A binder for this site on the response regulator receiver protein has to cover a chemically mixed surface, much of it built from loops. Nonpolar side chains lie among charged ones, and exposed backbone groups need hydrogen-bond partners once water is pushed aside.

The target sequence: MTSPLALLLYERLLPGSALGNKLRDQGYRIQHLTDATTLASTAEQEKPLVVFVDLELKNSDAFAAIKSLKDTAWTAHLPILAFSSPRHEKLQADALAAGATLIASDESILTQLSAMLDQAMAVE

The starting design, a 68-residue minibinder with three helices: MTEADRYSFVIWNDPEIRRLWSQYRALKDKDKAEGRKKPSRADHRELVRLGREIERKRQALYERLIAQ

The predicted pose of the binder on its target:
Amino acid sequence: MTSPLALLLYERLLPGSALGNKLRDQGYRIQHLTDATTLASTAEQEKPLVVFVDLELKNSDAFAAIKSLKDTAWTAHLPILAFSSPRHEKLQADALAAGATLIASDESILTQLSAMLDQAMAVE
Amino acid sequence: MTEADRYSFVIWNDPEIRRLWSQYRALKDKDKAEGRKKPSRADHRELVRLGREIERKRQALYERLIAQ
């Protein structure tokens, strides 16, 4: 029997791998993706409870992936926590416009993970 | 077994978390039966509710474990 899963789409090891470690410490299974184009299909297949998206991908389009999750009927319910350096205000605004549930800085996604999960899960 | 592995084991074997997770997966199995059809409004709300409850229970149990 599988345990609950978090999908993490990131290229940057900081904060990405640290985030994965914290989620694993809280009991989540982790599946790491680097290719944004596979996010929605992986979410359909693997049935995660939550998705984390690094907005600073260099090799694929994070915003298209977020939009695809929201546009796919059986993944549209998923909370999406997007993160980036806070200096990238446009990336954060674009992620929200694409349908992200919650926007975090690289630091806050690590230091406030539990509070951010609670906030993201409260949005319907 | 590491401390983190022990926490994951206790959390994963919590009967209520296992029950909620089983319900979540069973509801998601409808996507295979219906093909391209959307979840009903009620099914969508139940998926949201189940995910929220699983996470709330995991956080609460984790907090108790680290306080020991």

All structures and outcomes here come from predicting and scoring complexes, and none is measured. Each candidate makes one swap in the binder and is compared with the reference, the best design so far.

The first candidate carries R25L, in helix 2, and computed binding goes up sharply. Binder Arg25 sits near the target's Arg29, positive beside positive, whereas leucine rests against target Met1 and Lys47. Trading repulsion for nonpolar contact probably explains the gain, perhaps helped by binder Lys32 no longer crowding the like-charged Lys47. This candidate becomes the reference.

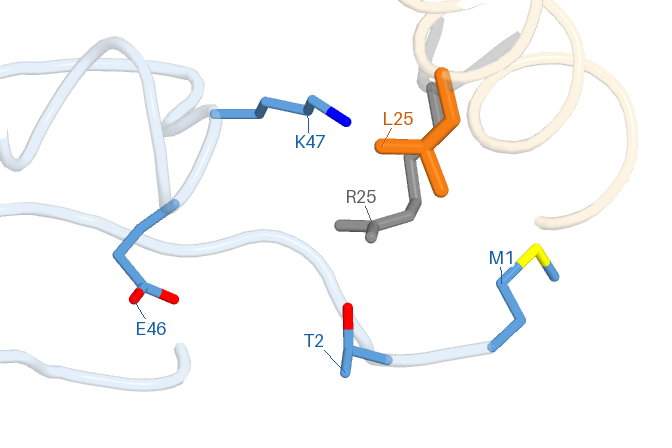
R25L, with the old side chain in gray, the new one in orange, and target Met1, Thr2, Glu46 and Lys47 in blue. Only one of the repeated predictions is pictured each time, with dashes for its possible hydrogen bonds; the text counts only contacts that most of the models share.

With D31H, farther along helix 2, computed binding goes down a long way. The aspartate lies against the target's Trp74, but histidine finds no lasting partner. Its ring may be too bulky to occupy the same spot.

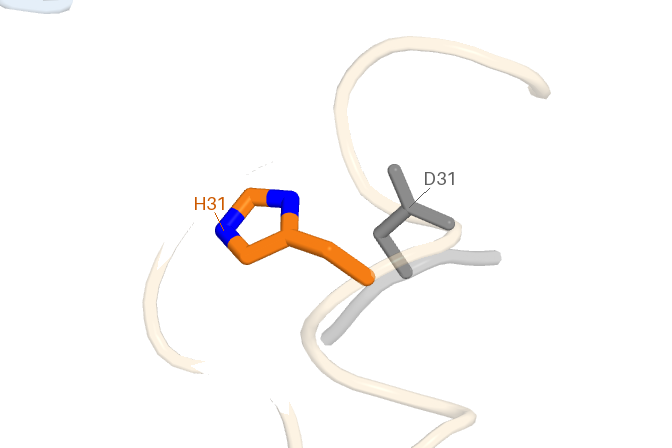
D31H, with the old binder laid onto the new pose and no target residue near enough to draw.

K28L leaves computed binding about level and is not kept. Leucine preserves this helix 2 position's contact with target Lys47 but cannot hydrogen-bond to the backbone of target Trp74, and binder Lys37 also loses its bond to that tryptophan. Those bonds appear dispensable.

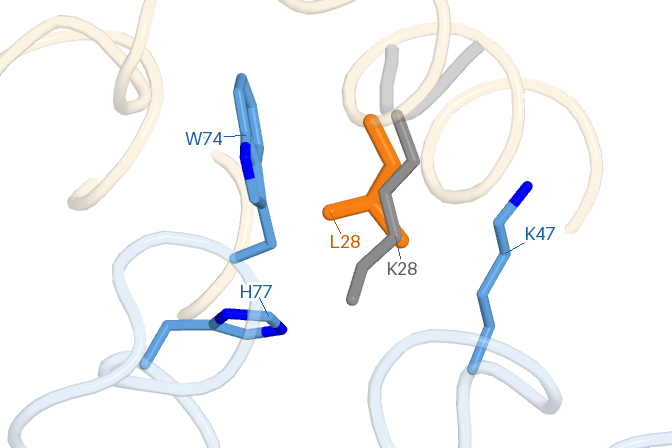
K28L beside target Lys47, Trp74 and His77.

Computed binding drops steeply with W21N. The helix 2 tryptophan spreads across target Met1, Ser3, Pro4 and Leu49 while hydrogen-bonding to the backbone of Thr2. With asparagine, the binder cannot be placed reliably, which suggests that the broad ring is an anchor a small amide cannot replace.

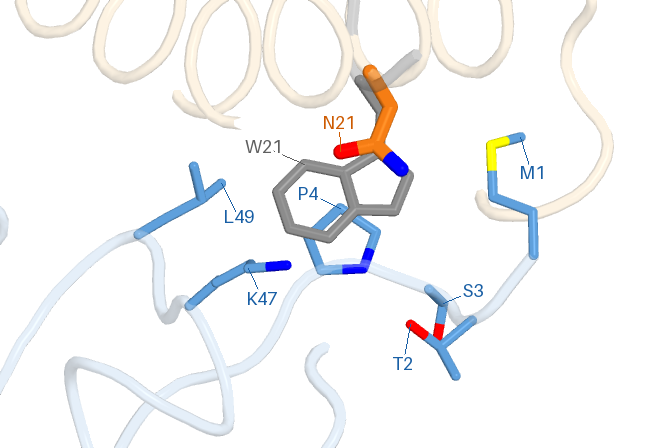
W21N laid onto the earlier pose, among target Met1, Thr2, Ser3, Pro4 and Leu49.

Y24Q, one turn along, also sends computed binding far down. Tyrosine leans on target Leu49 and forms hydrogen bonds with His77 and the backbone of Pro48. The glutamine version yields no trustworthy complex. Glutamine can hydrogen-bond too, but presumably lacks the reach and rigid surface needed here.

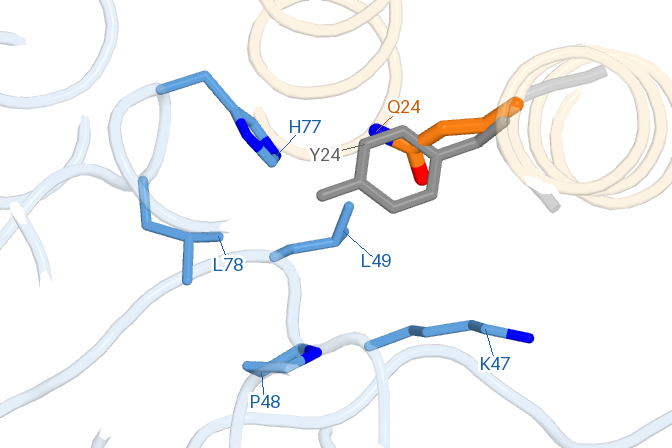
Y24Q laid onto the earlier pose, near target Pro48, Leu49 and His77.

For D31M, computed binding goes down heavily. The aspartate's contact with target Trp74 disappears, methionine makes no consistent contact of its own, and the binder docks differently. A long, flexible side chain seems a poor fit, even though it is nonpolar.

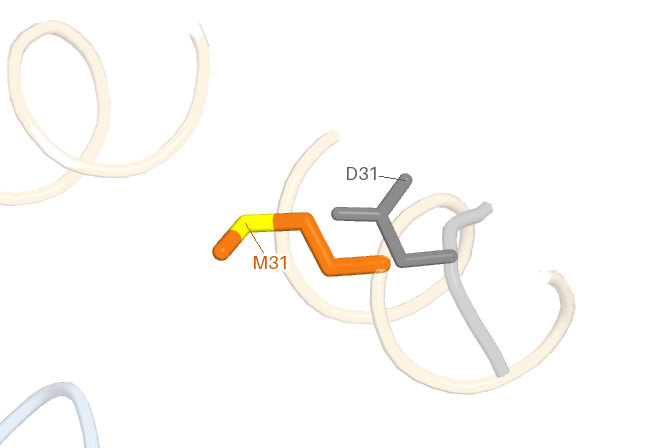
D31M, with the old binder superimposed on the new pose and no target residue within drawing range.

In helix 3, L47Q lowers computed binding greatly. Leucine touches both Trp74 and His77 of the target, while glutamine keeps only His77, adding a hydrogen bond to it. Binder Arg52 gains a salt bridge to target Glu124, but binder Leu25 leaves target Met1. The new polar links apparently do not repay the lost nonpolar contact.

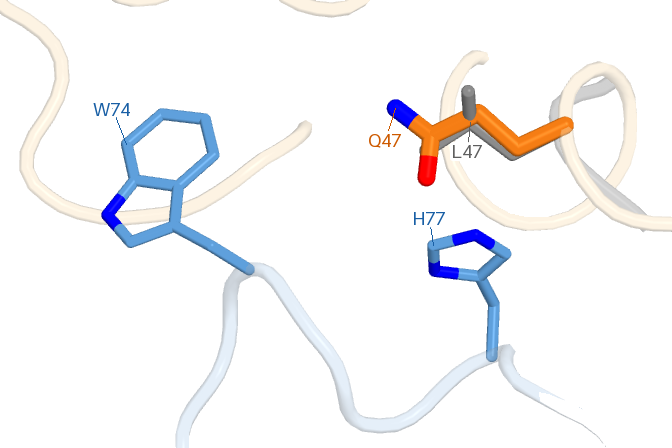
L47Q next to target Trp74 and His77.

I54S brings a large fall in computed binding. This helix 3 isoleucine meets target Leu49, the same residue that binder Trp21 and Tyr24 cover. With serine, the prediction settles on no dependable arrangement, probably because a small polar group leaves a gap in that hydrophobic cluster.

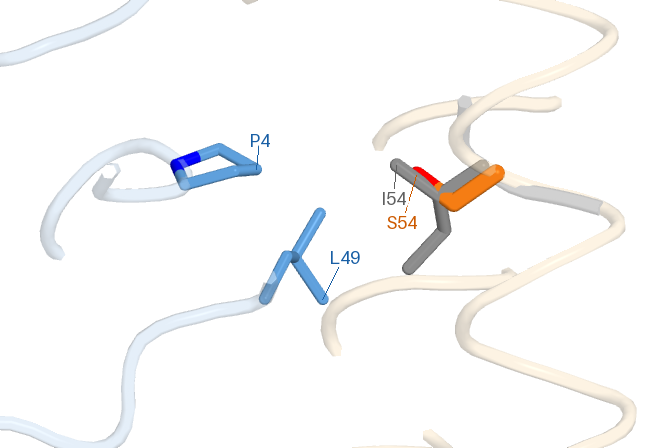
I54S laid onto the earlier pose, with target Pro4 and Leu49.

Next door, E55Q takes computed binding down sharply. Glutamate hydrogen-bonds to target Tyr28, despite lying near the negative Asp118. Glutamine removes that repulsion and bonds to Asp118, but gives up Tyr28, and binder Leu25 loses target Met1. The link to tyrosine seems to be worth more than relief from the like charge.

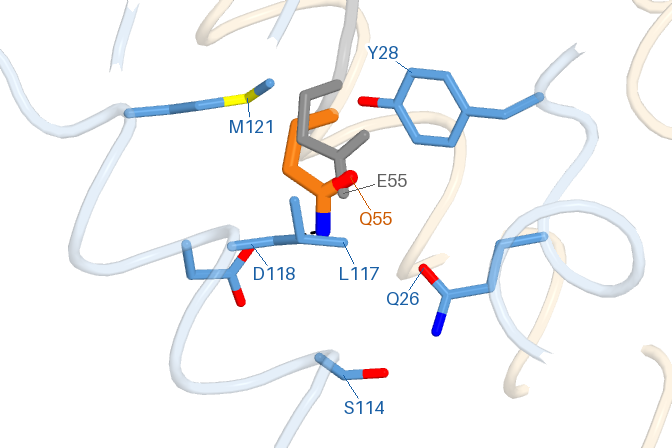
E55Q among target Tyr28, Leu117, Asp118 and Met121.

Computed binding is far lower with R58H, also in helix 3. Like arginine, histidine bonds to the backbone of target Gln26 and contacts Tyr28, so the local contacts explain little. Elsewhere, binder Tyr24 and Lys37 lose their hydrogen bonds to target Pro48 and Trp74, respectively. The shorter side chain may pull the interface out of alignment.

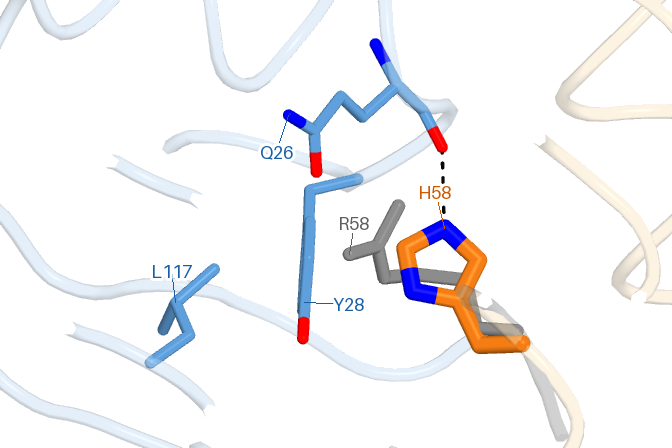
R58H with target Gln26, Tyr28 and Leu117.

S22A makes no real difference to computed binding. The helix 2 serine only grazes target Met1, and alanine sits more fully against it, evidently to little effect. The reference still carries R25L alone.

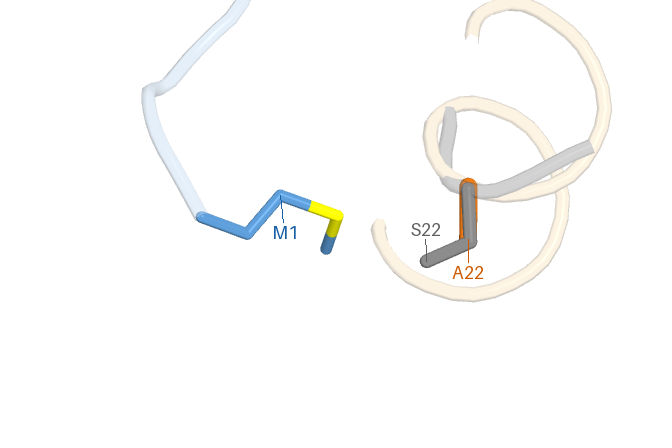
S22A beside target Met1.

With L25A, computed binding goes down substantially. Leucine reaches target Met1 and Lys47, whereas alanine hardly brushes Lys47. The binder shifts, and its Trp21 loses Met1 as well. This suggests that leucine contributes through its bulk, beyond simply removing the original arginine's charge.

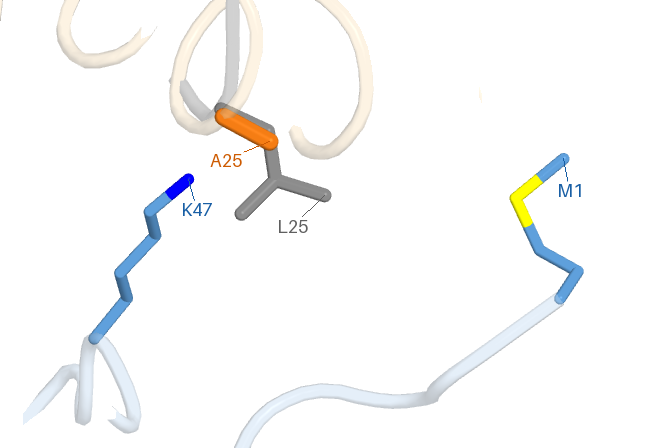
L25A with target Met1 and Lys47.

S22V pushes computed binding far down. Where serine skims target Met1, valine leaves the binder without a credible placement. Since alanine is tolerated, the likely trouble is valine's branched shape, which needs more room and is less comfortable in a helix.

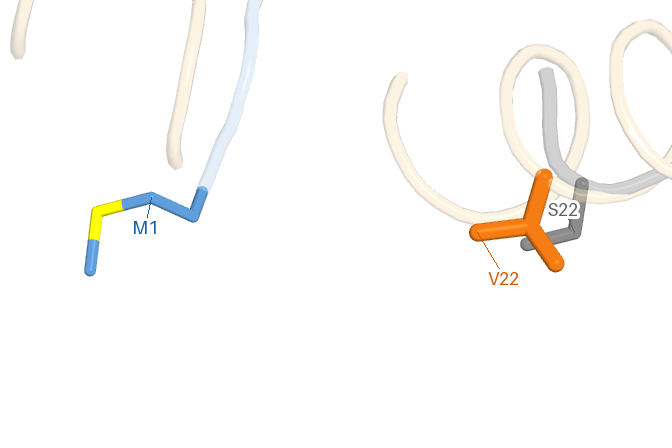
S22V laid onto the earlier pose, near target Met1.

In helix 1, S8E causes a steep decline in computed binding. Serine tucks against target Gly27 and hydrogen-bonds to its backbone. No convincing complex emerges with glutamate, plausibly because so close an approach leaves no space for a long, charged side chain.

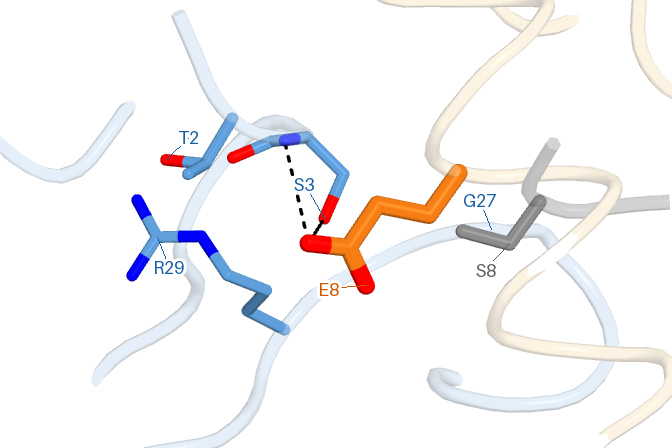
S8E laid onto the earlier pose, with target Thr2, Ser3, Gly27 and Arg29.

Computed binding goes down with D5E. The helix 1 aspartate has no regular partner on the target. Glutamate contacts target Ile103 and Ala104 and hydrogen-bonds to Ser105 and Ser108, but these lie outside the reference's site. The new contacts belong to a different, apparently poorer docking arrangement.

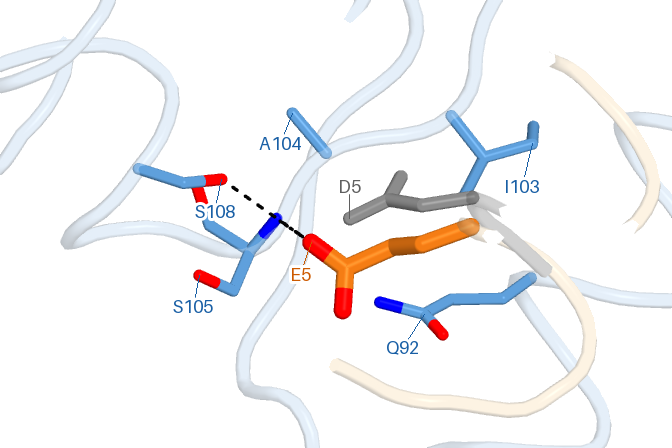
D5E, with the old binder laid onto the new pose, near target Ile103, Ala104, Ser105 and Ser108.

P39L, in the loop between helices 2 and 3, reduces computed binding. Proline rests on target Ala73 and Trp74. Leucine retains only Trp74, and the backbone of binder Lys37 loses its bond to that residue. That bond also vanishes harmlessly with K28L, so proline's shape and stiffness may matter more.

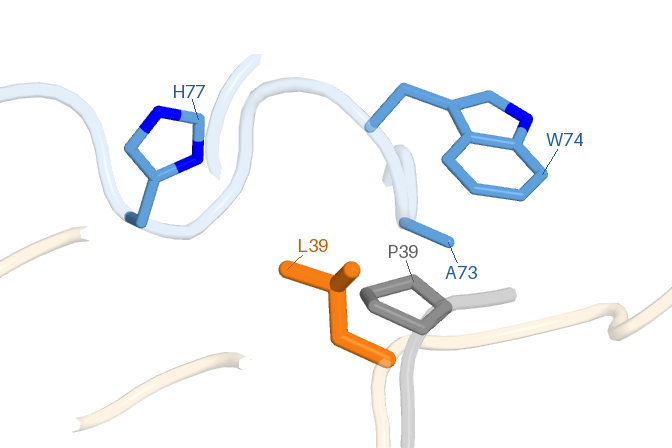
P39L beside target Ala73, Trp74 and His77.

W12Y moves computed binding down as well. The helix 1 tryptophan covers target Ser3, Pro4 and Gly27 and bonds to the Gly27 backbone. Tyrosine lets go of Pro4 and bonds to the backbone of target Tyr28 instead. Binder Ile11 and Ile17 pick up contacts, but binder Trp21 and Leu25 lose target Met1, so the smaller ring seems to seat the binder less well.

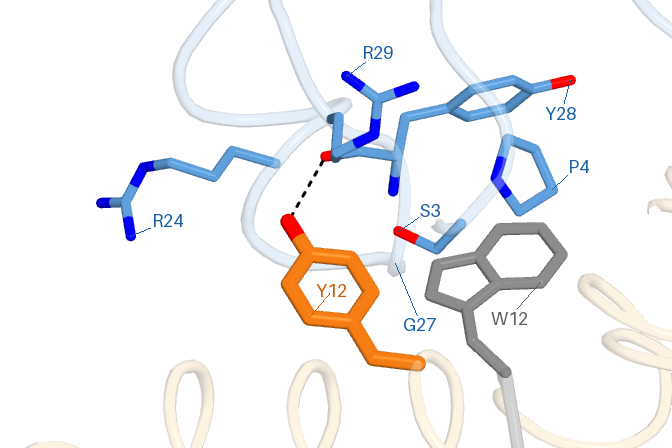
W12Y among target Ser3, Pro4, Gly27 and Tyr28.

With D31V, computed binding goes up. Valine keeps the aspartate's contact with target Trp74 and adds Ala73. Binder Trp12 and Trp21 also broaden their contacts, although binder Asp29 loses a salt bridge to target Lys47, and binder Lys37 and Pro39 release Trp74. Given the histidine and methionine results, this spot appears to suit a side chain that is compact as well as nonpolar. R25L+D31V becomes the reference.

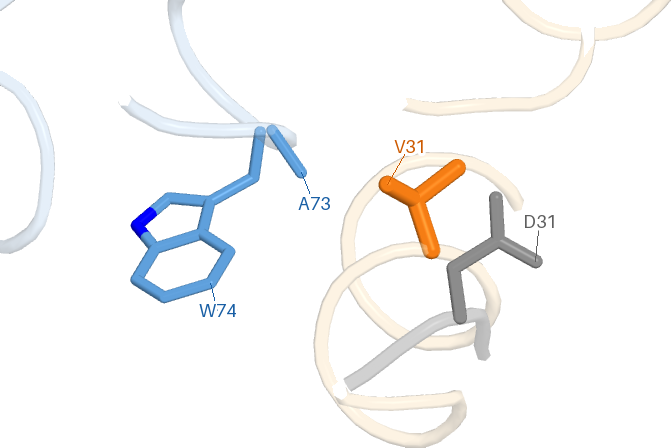
D31V, with the old binder laid onto the new pose, beside target Ala73 and Trp74.

Applied to this new reference, D5E drives computed binding far down. Once again an aspartate without a stable contact gives way to a glutamate that meets target Ile103, Ala104, Ser105 and Ser108 in another docking arrangement. The contacts do not reveal why one extra methylene group changes so much.

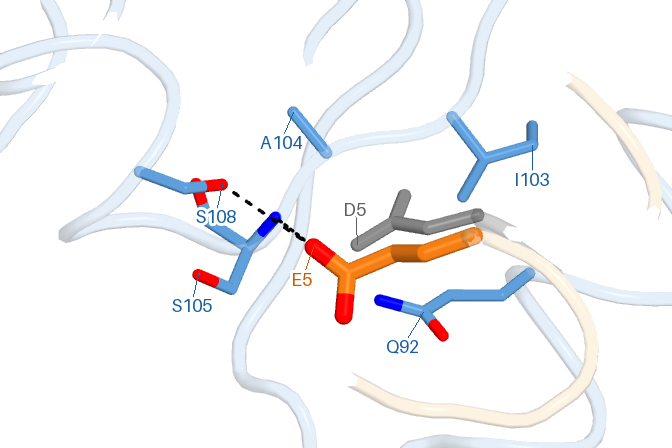
D5E in the R25L+D31V design, with the old binder laid onto the new pose, near target Ile103, Ala104, Ser105 and Ser108.

The best design of the series is R25L+D31V, with computed binding far above the start and a confidently predicted interface.

Its sequence: MTEADRYSFVIWNDPEIRRLWSQYLALKDKVKAEGRKKPSRADHRELVRLGREIERKRQALYERLIAQ

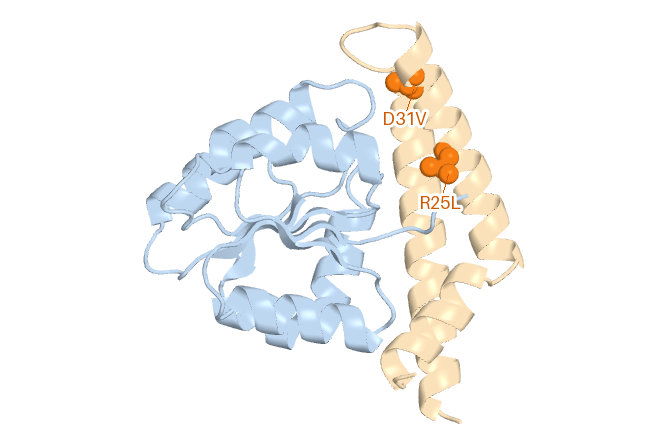
The whole final complex, with the target in pale blue, the binder in pale orange and the R25L+D31V side chains as orange spheres.

For this target, the predictions favor a nonpolar center held in place by well-positioned hydrogen bonds. Binder positions 12 and 21 do best with tryptophans over the target's N-terminal loop, while binder Tyr24 and Ile54 join Trp21 around target Leu49. Beside this center, the preferred choices are leucine at binder position 25 against target Lys47, compact valine at 31 against target Ala73 and Trp74, leucine at 47 against target His77, and proline in the loop at 39. The favored polar links run from binder Ser8 to the target's Gly27 backbone, from Glu55 to target Tyr28, and from Arg58 to the target's Gln26 backbone.

The predictions argue against a positive charge at binder position 25, large side chains at 8 and 31, valine at 22 and glutamate at 5. They also disfavor shrinking the nonpolar anchors or making them polar, even when a new hydrogen bond results. There is some freedom at position 28, where lysine and leucine fare alike, and at 22, provided the side chain stays as small as serine or alanine.